Substitutions in a minibinder against an Ig-like domain-containing protein

The target is an Ig-like domain-containing protein from Chromadorea.

Target sequence, possibly a single domain: MNIRKHFYQTPLSENVPEGGTVHMHCSPPEGEPKVEVFWIKDGKEIERQSDSNMIIANDGSLIISAARLSDSGNYTCEARNIANKRFSDPAQIIVYGTVGRIFFFENFCCTKILD

Starting binder sequence: SMENLKSISRDKDGNVILKLKDDAGKIYTTKLTKDEKLFADGNEIKKRKDGSFIFQTDSGNKFKFEKIKQ

In silico complex, binder last:
């Protein structure tokens, strides 16, 4: 019983405006028994509960709807079976906001000053 | 406005990189480090006494960076 080391596709880092949608793909290595895909944000497993803006799709993708500034972070795909687990490199997601001339990111903002 | 923000990303060291466009169309790369230093095209922008930064472009546009109060 094993999981091979090579992912066929790993999630990519990307930036998204607040309220946007993120679609992170993961094609896990082959494994025996068959692997299942899980997602980890900043070291903590994302639960499949229905009260979240995050959905793990049937193909293993993680979809973030109506992205919030707090959804910024490092996301890792985990391939798991009863025997073993493998992790992708993390993808960095930056959710940014704009209000007029103000860009919000993490705990900073940037404003273009007129005049 | 989104016209002036061309991109936002992180480098391998975790610094936040903004590519900003001034009114003359010139693109500047700013880097905000984890220890809260700001660089524009490799040149350090000094932190002001109030903790903010002001980056002035060649065209005279100004971009103010400041920490959001917690």

All structures and binding effects here are model predictions, so experiments might show something different.

Trial 1 applies p.Phe65Ile/p.Glu66Asp to the starting design, and predicted affinity falls. Both positions lie on the binder's sixth strand, where Phe65 rests against target Phe105 and Cys110, and Glu66 pairs its backbone with target Cys109. The variant cannot be placed reliably on the target, so its contacts are unknown and neither substitution can be singled out. The starting design remains the reference, the best design so far, on which each trial is built and against which it is judged.

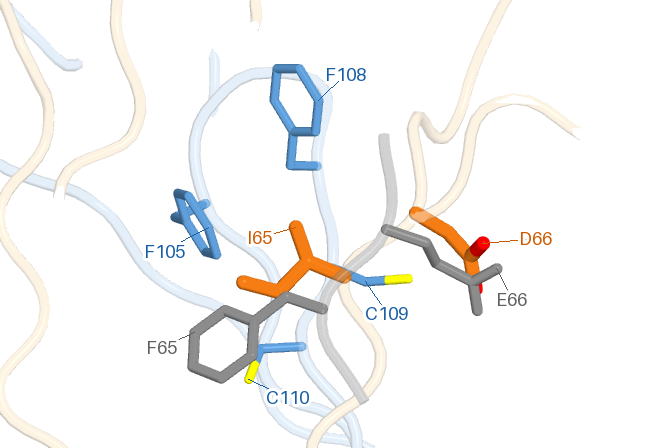
The p.Phe65Ile/p.Glu66Asp sites, with old side chains in gray, new ones in orange, and target Phe105, Phe108, Cys109 and Cys110 in blue. The close-ups each come from a single predicted structure, whose polar contacts are dashed; the description keeps to bonds found in a majority of the models.

Trial 2, p.Ser1Asp/p.Phe63Tyr, leaves predicted affinity about the same. At the binder's N-terminus, Ser1 makes a backbone hydrogen bond with target Gly100, whereas Asp1 only grazes target Gly100 and Phe103. On the sixth strand, Tyr63 lies against target Cys110 and Lys112 just as Phe63 does. Tyrosine keeps the aromatic ring, which probably preserves that fit. Neither substitution is kept.

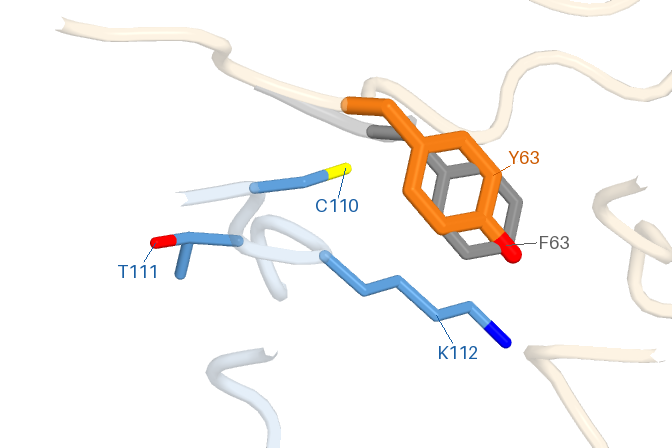
The p.Phe63Tyr site with target Cys110, Thr111 and Lys112.

In trial 3, p.Glu66Leu/p.Lys67Trp is predicted to destabilize the complex. In the reference, binder Glu66 sits against target Cys109, and its strand neighbor Lys67 contacts target Asn107 and Phe108. No dependable arrangement emerges for the variant. A rigid indole may fit poorly where a flexible lysine lay, but its effect cannot be separated from the leucine's. The reference stands.

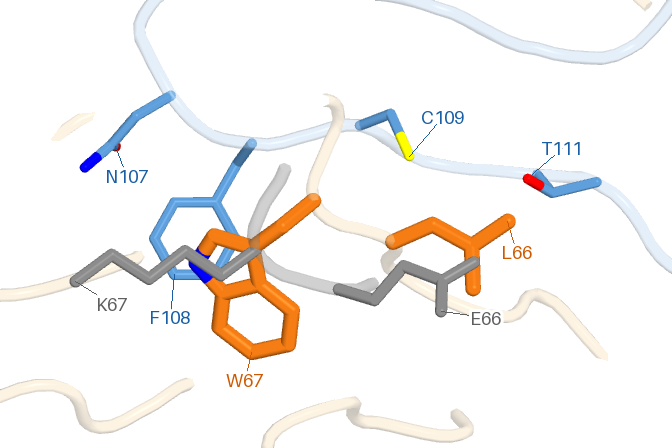
The p.Glu66Leu/p.Lys67Trp variant laid onto the reference pose, with target Asn107, Phe108, Cys109 and Thr111.

Trial 4 introduces p.Asp23Lys, which is computed to be unfavorable. Asp23, in a binder loop, forms a salt bridge with target Lys112. The variant's position on the target is uncertain, but the chemistry suggests a cause: lysine removes an attractive charge pair and could bring like charges together. Asp23 stays.

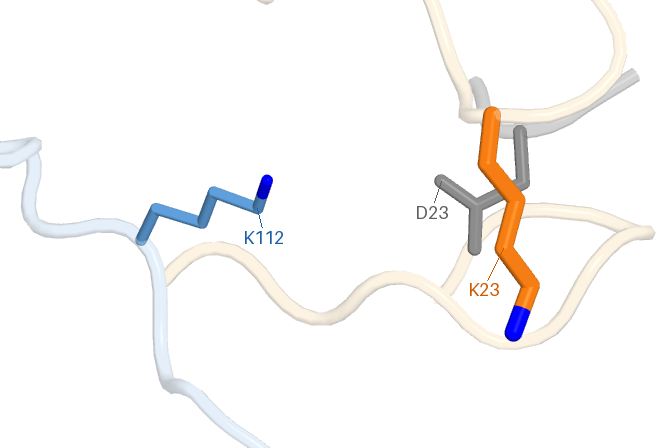
The p.Asp23Lys site with target Lys112.

With p.Ile68Leu in trial 5, predicted affinity is essentially unchanged. In the binder's C-terminal loop, either residue touches target Phe104, Asn107, Phe108 and Cys109 and shares a backbone hydrogen bond with Asn107. The two isomers seem to cover this patch equally well. Elsewhere, the bond between binder Ser1 and target Gly100 disappears with no evident net cost. The substitution is not adopted.

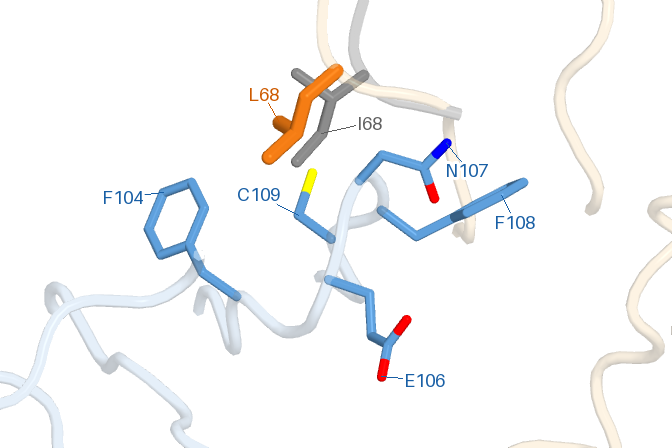
The p.Ile68Leu site among target Phe104, Glu106, Asn107, Phe108 and Cys109.

Trial 6, p.Arg10Gly, is computed to be roughly neutral. From the binder's first strand, Arg10 lies across target Gln92 and Ile94 and forms a salt bridge with target Glu106. Glycine loses the bridge and scarcely reaches the other residues. A salt bridge can contribute little when its attraction only repays the cost of taking water from the charges, which may be the case here. The reference keeps Arg10.

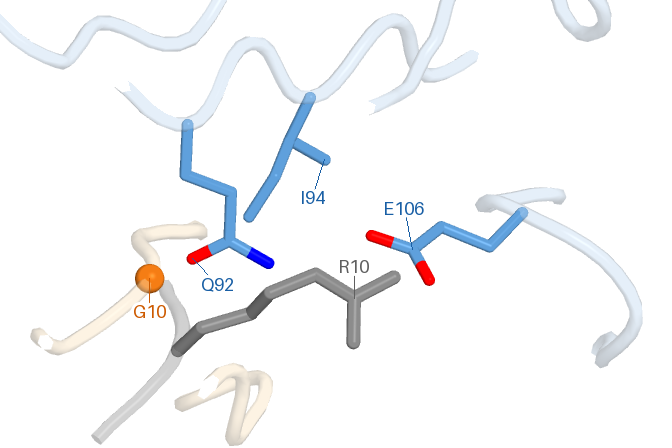
The p.Arg10Gly site with target Gln92, Ile94 and Glu106.

Trial 7 combines p.Phe53Val/p.Phe65Leu, and predicted affinity holds steady. Phe53, on the binder's fifth strand, only brushes target Phe108, and Val53 has no consistent target contact. Binder Leu65 retains the contacts with target Phe105 and Cys110 and also reaches Phe108. This suggests that a nonpolar side chain of suitable shape can serve at position 65 without being aromatic. The pair is not carried forward.

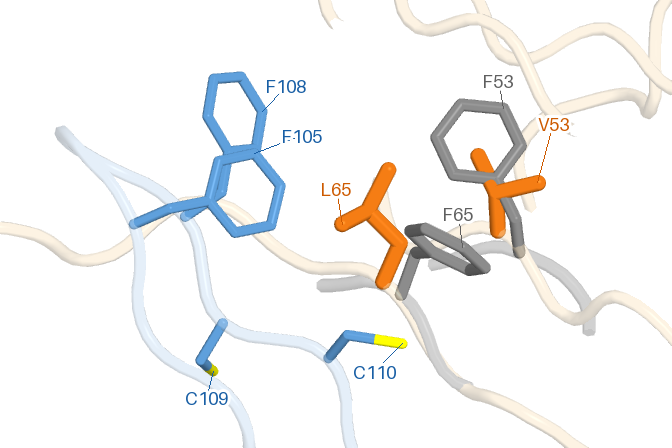
The p.Phe53Val/p.Phe65Leu sites with target Phe105, Phe108, Cys109 and Cys110.

In trial 8, p.Leu5Met/p.Asp23Asn makes predicted affinity fall. Leu5, in the binder's N-terminal loop, nestles against target Tyr96 and Phe103, while binder Asp23 pairs with target Lys112. The variant has no trustworthy placement. Neutral asparagine cannot form a salt bridge, so the result fits trial 4, though methionine may also contribute. Both substitutions are dropped.

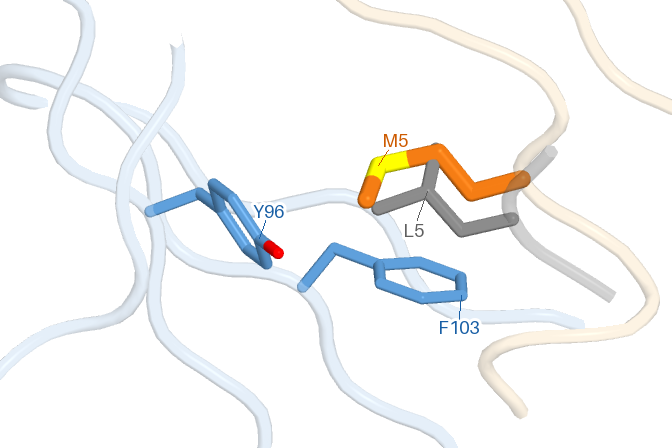
The p.Leu5Met site with target Tyr96 and Phe103.

Trial 9 makes p.Glu36Asp, with no appreciable change in predicted stability. Glu36, on the binder's fourth strand, touches target Phe108, and the shorter aspartate no longer does so consistently. Binder Arg10 trades its contact with target Ile94 for a backbone hydrogen bond to Gln92, and binder Leu32 and Phe65 lose touch with target Phe105. These shifts appear to be minor or to cancel, and the reference is unchanged.

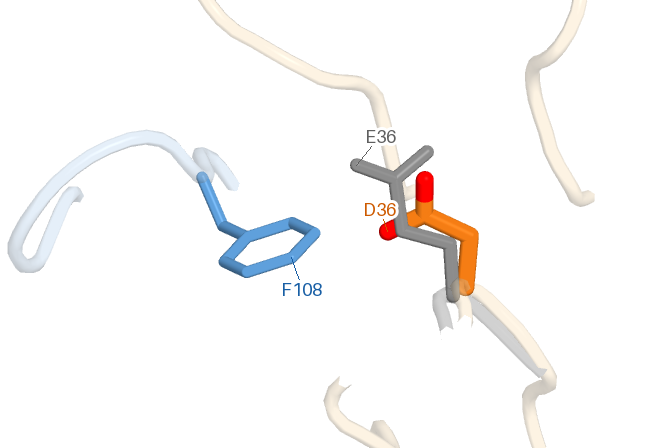
The p.Glu36Asp site with target Phe108, the old binder laid onto the new pose.

Trial 10, p.Phe63His/p.Phe65Met, is computed to be unfavorable. These binder phenylalanines project from the same face of the sixth strand and together cover target Phe105, Cys110 and Lys112. A more polar histidine and a more flexible methionine could weaken this nonpolar surface, but the variant's geometry is too uncertain to confirm that. Neither is retained.

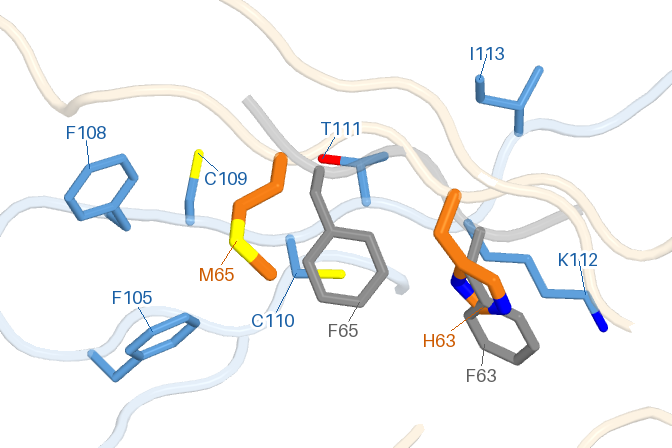
The p.Phe63His/p.Phe65Met sites with target Phe105 and Phe108 through Ile113.

Trial 11 tests p.Phe63Val, and it is predicted to destabilize the complex. The binder's Phe63 ring spans target Cys110 and Lys112, while the valine variant yields no reliable contacts to compare. Valine is nonpolar but short, so hydrophobicity alone seems insufficient. Given that tyrosine is tolerated in trial 2, the position probably needs the reach or flat face of a large ring. Phe63 stays.

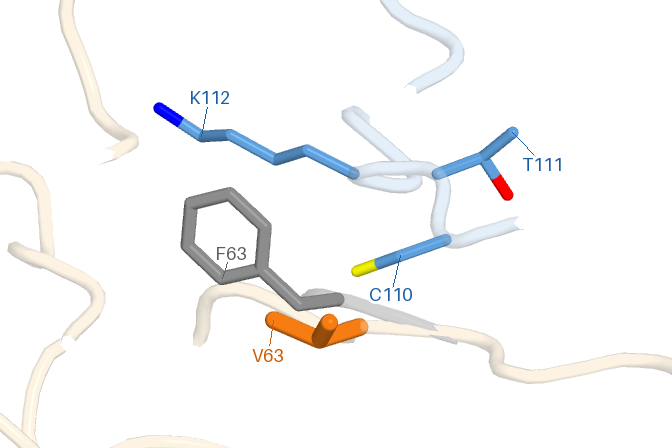
The p.Phe63Val site with target Cys110, Thr111 and Lys112.

With p.Met2Phe in trial 12, predicted affinity rises. Met2, in the binder's N-terminal loop, contacts target Thr98, and Phe2 keeps that contact while adding target Phe103. Binder Ile8 also gains Phe103 as it leaves target Tyr96. Better burial of the Phe103 ring plausibly outweighs the other losses, the bond from binder Ser1 to target Gly100 and the contact of binder Asn61 with target Lys112. This variant becomes the reference.

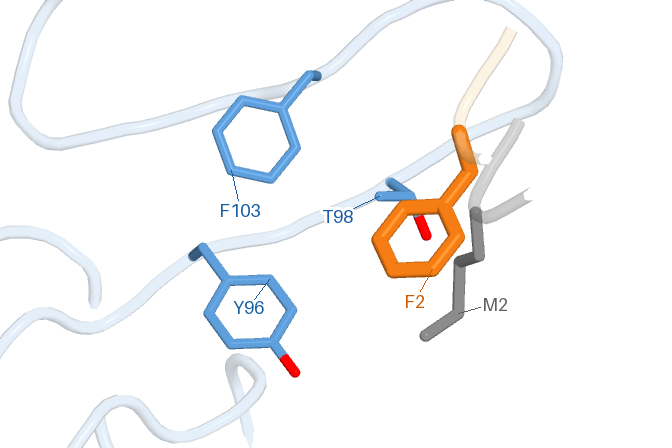
The p.Met2Phe site with target Tyr96, Thr98 and Phe103.

Trial 13, p.Val16Ile, is computed to be favorable. On the binder's second strand, Val16 meets target Phe105, and Ile16 extends to target Glu106 as well. Isoleucine adds a carbon while retaining the beta branching that suits a strand, so it probably fills a little more space without disturbing the backbone. Ile16 joins Phe2 in the reference.

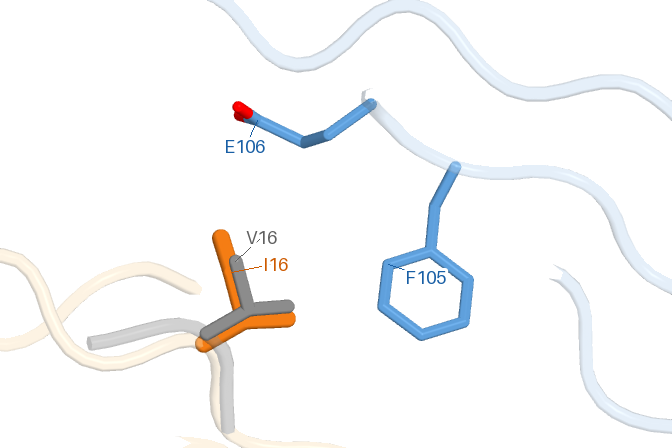
The p.Val16Ile site with target Phe105 and Glu106.

In trial 14, p.Glu3Asp/p.Leu5Phe is predicted to stabilize the complex. Neither acidic residue at binder position 3 holds a contact with the target. In the current reference, binder Leu5 touches only target Phe103, whereas Phe5 reaches Tyr96 too. Binder Phe2 gains a backbone hydrogen bond with target Gly100 and a contact with Cys110, and binder Leu18 now meets target Phe103. A fuller aromatic cluster is a plausible explanation, although neither substitution is tested alone. Both are carried forward.

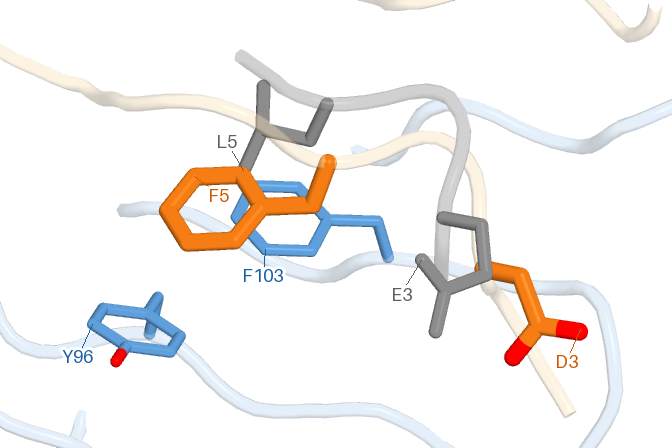
The p.Glu3Asp/p.Leu5Phe sites with target Tyr96 and Phe103.

Trial 15 introduces p.Glu66Trp, and predicted affinity rises. Like glutamate, binder Trp66 contacts target Cys109 and pairs with its backbone, but it also covers target Ile102, Cys110 and Thr111. The broad indole likely buries surface that a charged side chain leaves open. Elsewhere, binder Arg10 gains a backbone hydrogen bond to target Gln92, and binder Ile16 and Asn61 reach target Phe108 and Lys112, respectively. Binder Phe2 loses its bond to target Gly100 and its contacts with Arg101 and Ile102. Trp66 enters the reference.

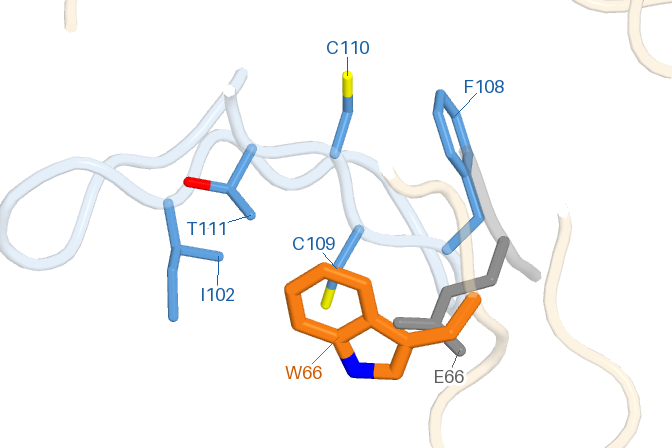
The p.Glu66Trp site with target Ile102, Phe108, Cys109, Cys110 and Thr111.

Trial 16, p.Leu32Met/p.Asn61Glu, is computed to be favorable. Position 32, on the binder's third strand, touches target Phe108 before and after, and position 61, on the sixth, stays against target Lys112. These unchanged partners do not explain the gain. Glutamate could attract the lysine, though no salt bridge appears, and methionine could adapt better to the ring. Binder Ser1 also regains its bond with target Gly100, and binder Phe2 picks up target Cys110 and Thr111. The reference takes both substitutions, with their separate effects unresolved.

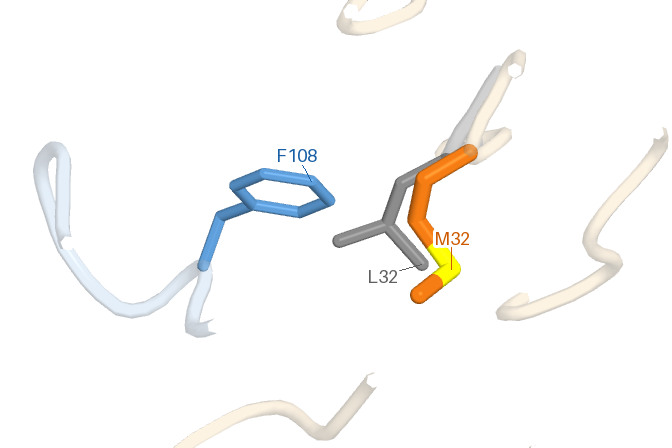
The p.Leu32Met site with target Phe108.

In trial 17, p.Leu20Val/p.Glu61Ile leaves predicted affinity about level. Leu20, on the binder's second strand, has only a marginal contact with target Cys110, which valine gives up. Binder Ile61 lies against target Lys112 as glutamate does. That an uncharged residue is tolerated here argues against charge attraction as the main explanation for trial 16. Neither substitution is kept.

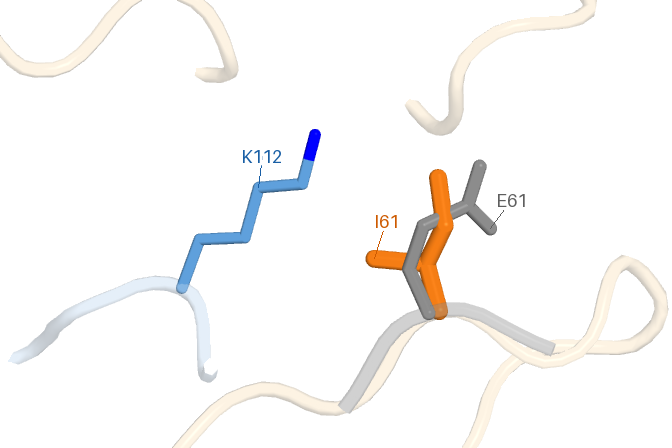
The p.Glu61Ile site with target Lys112.

Trial 18 makes p.Phe63Asp, and predicted affinity falls. Where binder Phe63 rests on target Cys110 and Lys112, aspartate merely skims Thr111 and Lys112, and binder Ile68 also loses its packing against target Asn107. The acid forms no salt bridge with the nearby lysine. As with valine, the likely problem is lost ring surface, here perhaps compounded by placing a charge in a nonpolar site. The reference keeps Phe63.

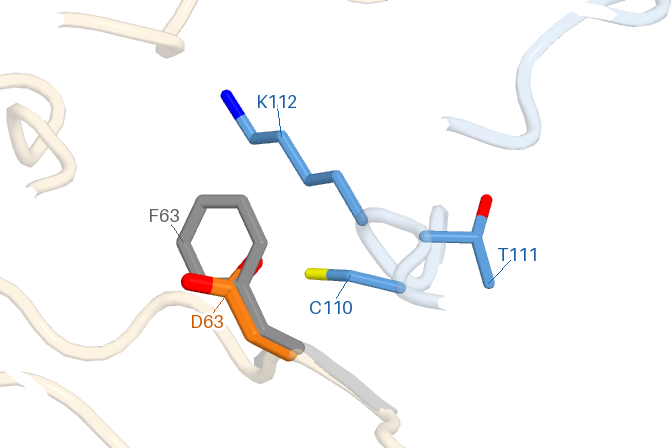
The p.Phe63Asp site with target Cys110, Thr111 and Lys112.

The best design overall is the one from trial 16, carrying p.Met2Phe/p.Glu3Asp/p.Leu5Phe/p.Val16Ile/p.Leu32Met/p.Asn61Glu/p.Glu66Trp. It is computed to be far more favorable than the starting design, and its interface is predicted with confidence.

Final binder sequence: SFDNFKSISRDKDGNIILKLKDDAGKIYTTKMTKDEKLFADGNEIKKRKDGSFIFQTDSGEKFKFWKIKQ

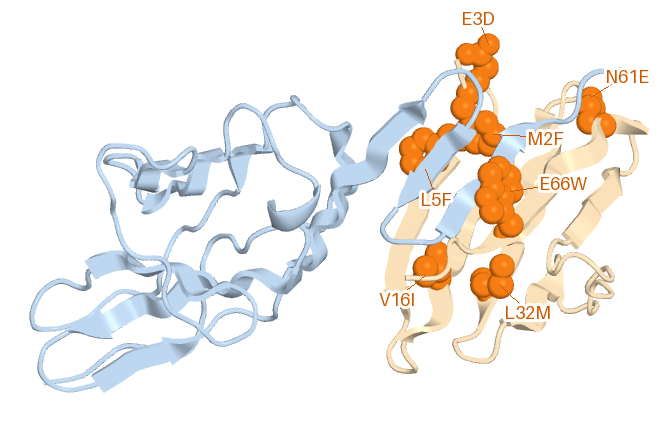
The whole final complex, with the target in pale blue, the binder in pale orange and the side chains that differ from the start as orange spheres.

For this target, the predictions favor a binder that lays a strand alongside the target segment from Asn107 to Ile113. Binder Lys62, Lys64, Trp66 and Ile68 make backbone hydrogen bonds with target Ile113, Thr111, Cys109 and Asn107, respectively. Along that pairing, binder position 63 does best with phenylalanine or tyrosine, and position 66 benefits from tryptophan. Leucine appears able to stand in for binder Phe65 or Ile68.

The predictions also favor generous nonpolar coverage of target Tyr96, Phe103, Phe105 and Phe108. Binder Phe2 and Ile16 each help as single substitutions, Phe5 and Met32 belong to favorable pairs, and Ile8 and Leu18 complete the surface, though they are never varied. Among the binder's charges, Asp23 opposite target Lys112 appears worth keeping, while positions 10 and 61 tolerate uncharged residues.

The changes to avoid, on these predictions, are a short or acidic side chain at binder position 63 and a positive charge at 23. Neutralizing Asp23 is also suspect, as are Met5, His63, Ile65, Met65, Asp66, Leu66 and Trp67 in the binder, but each of these appears only within an unfavorable pair, so its own effect remains uncertain.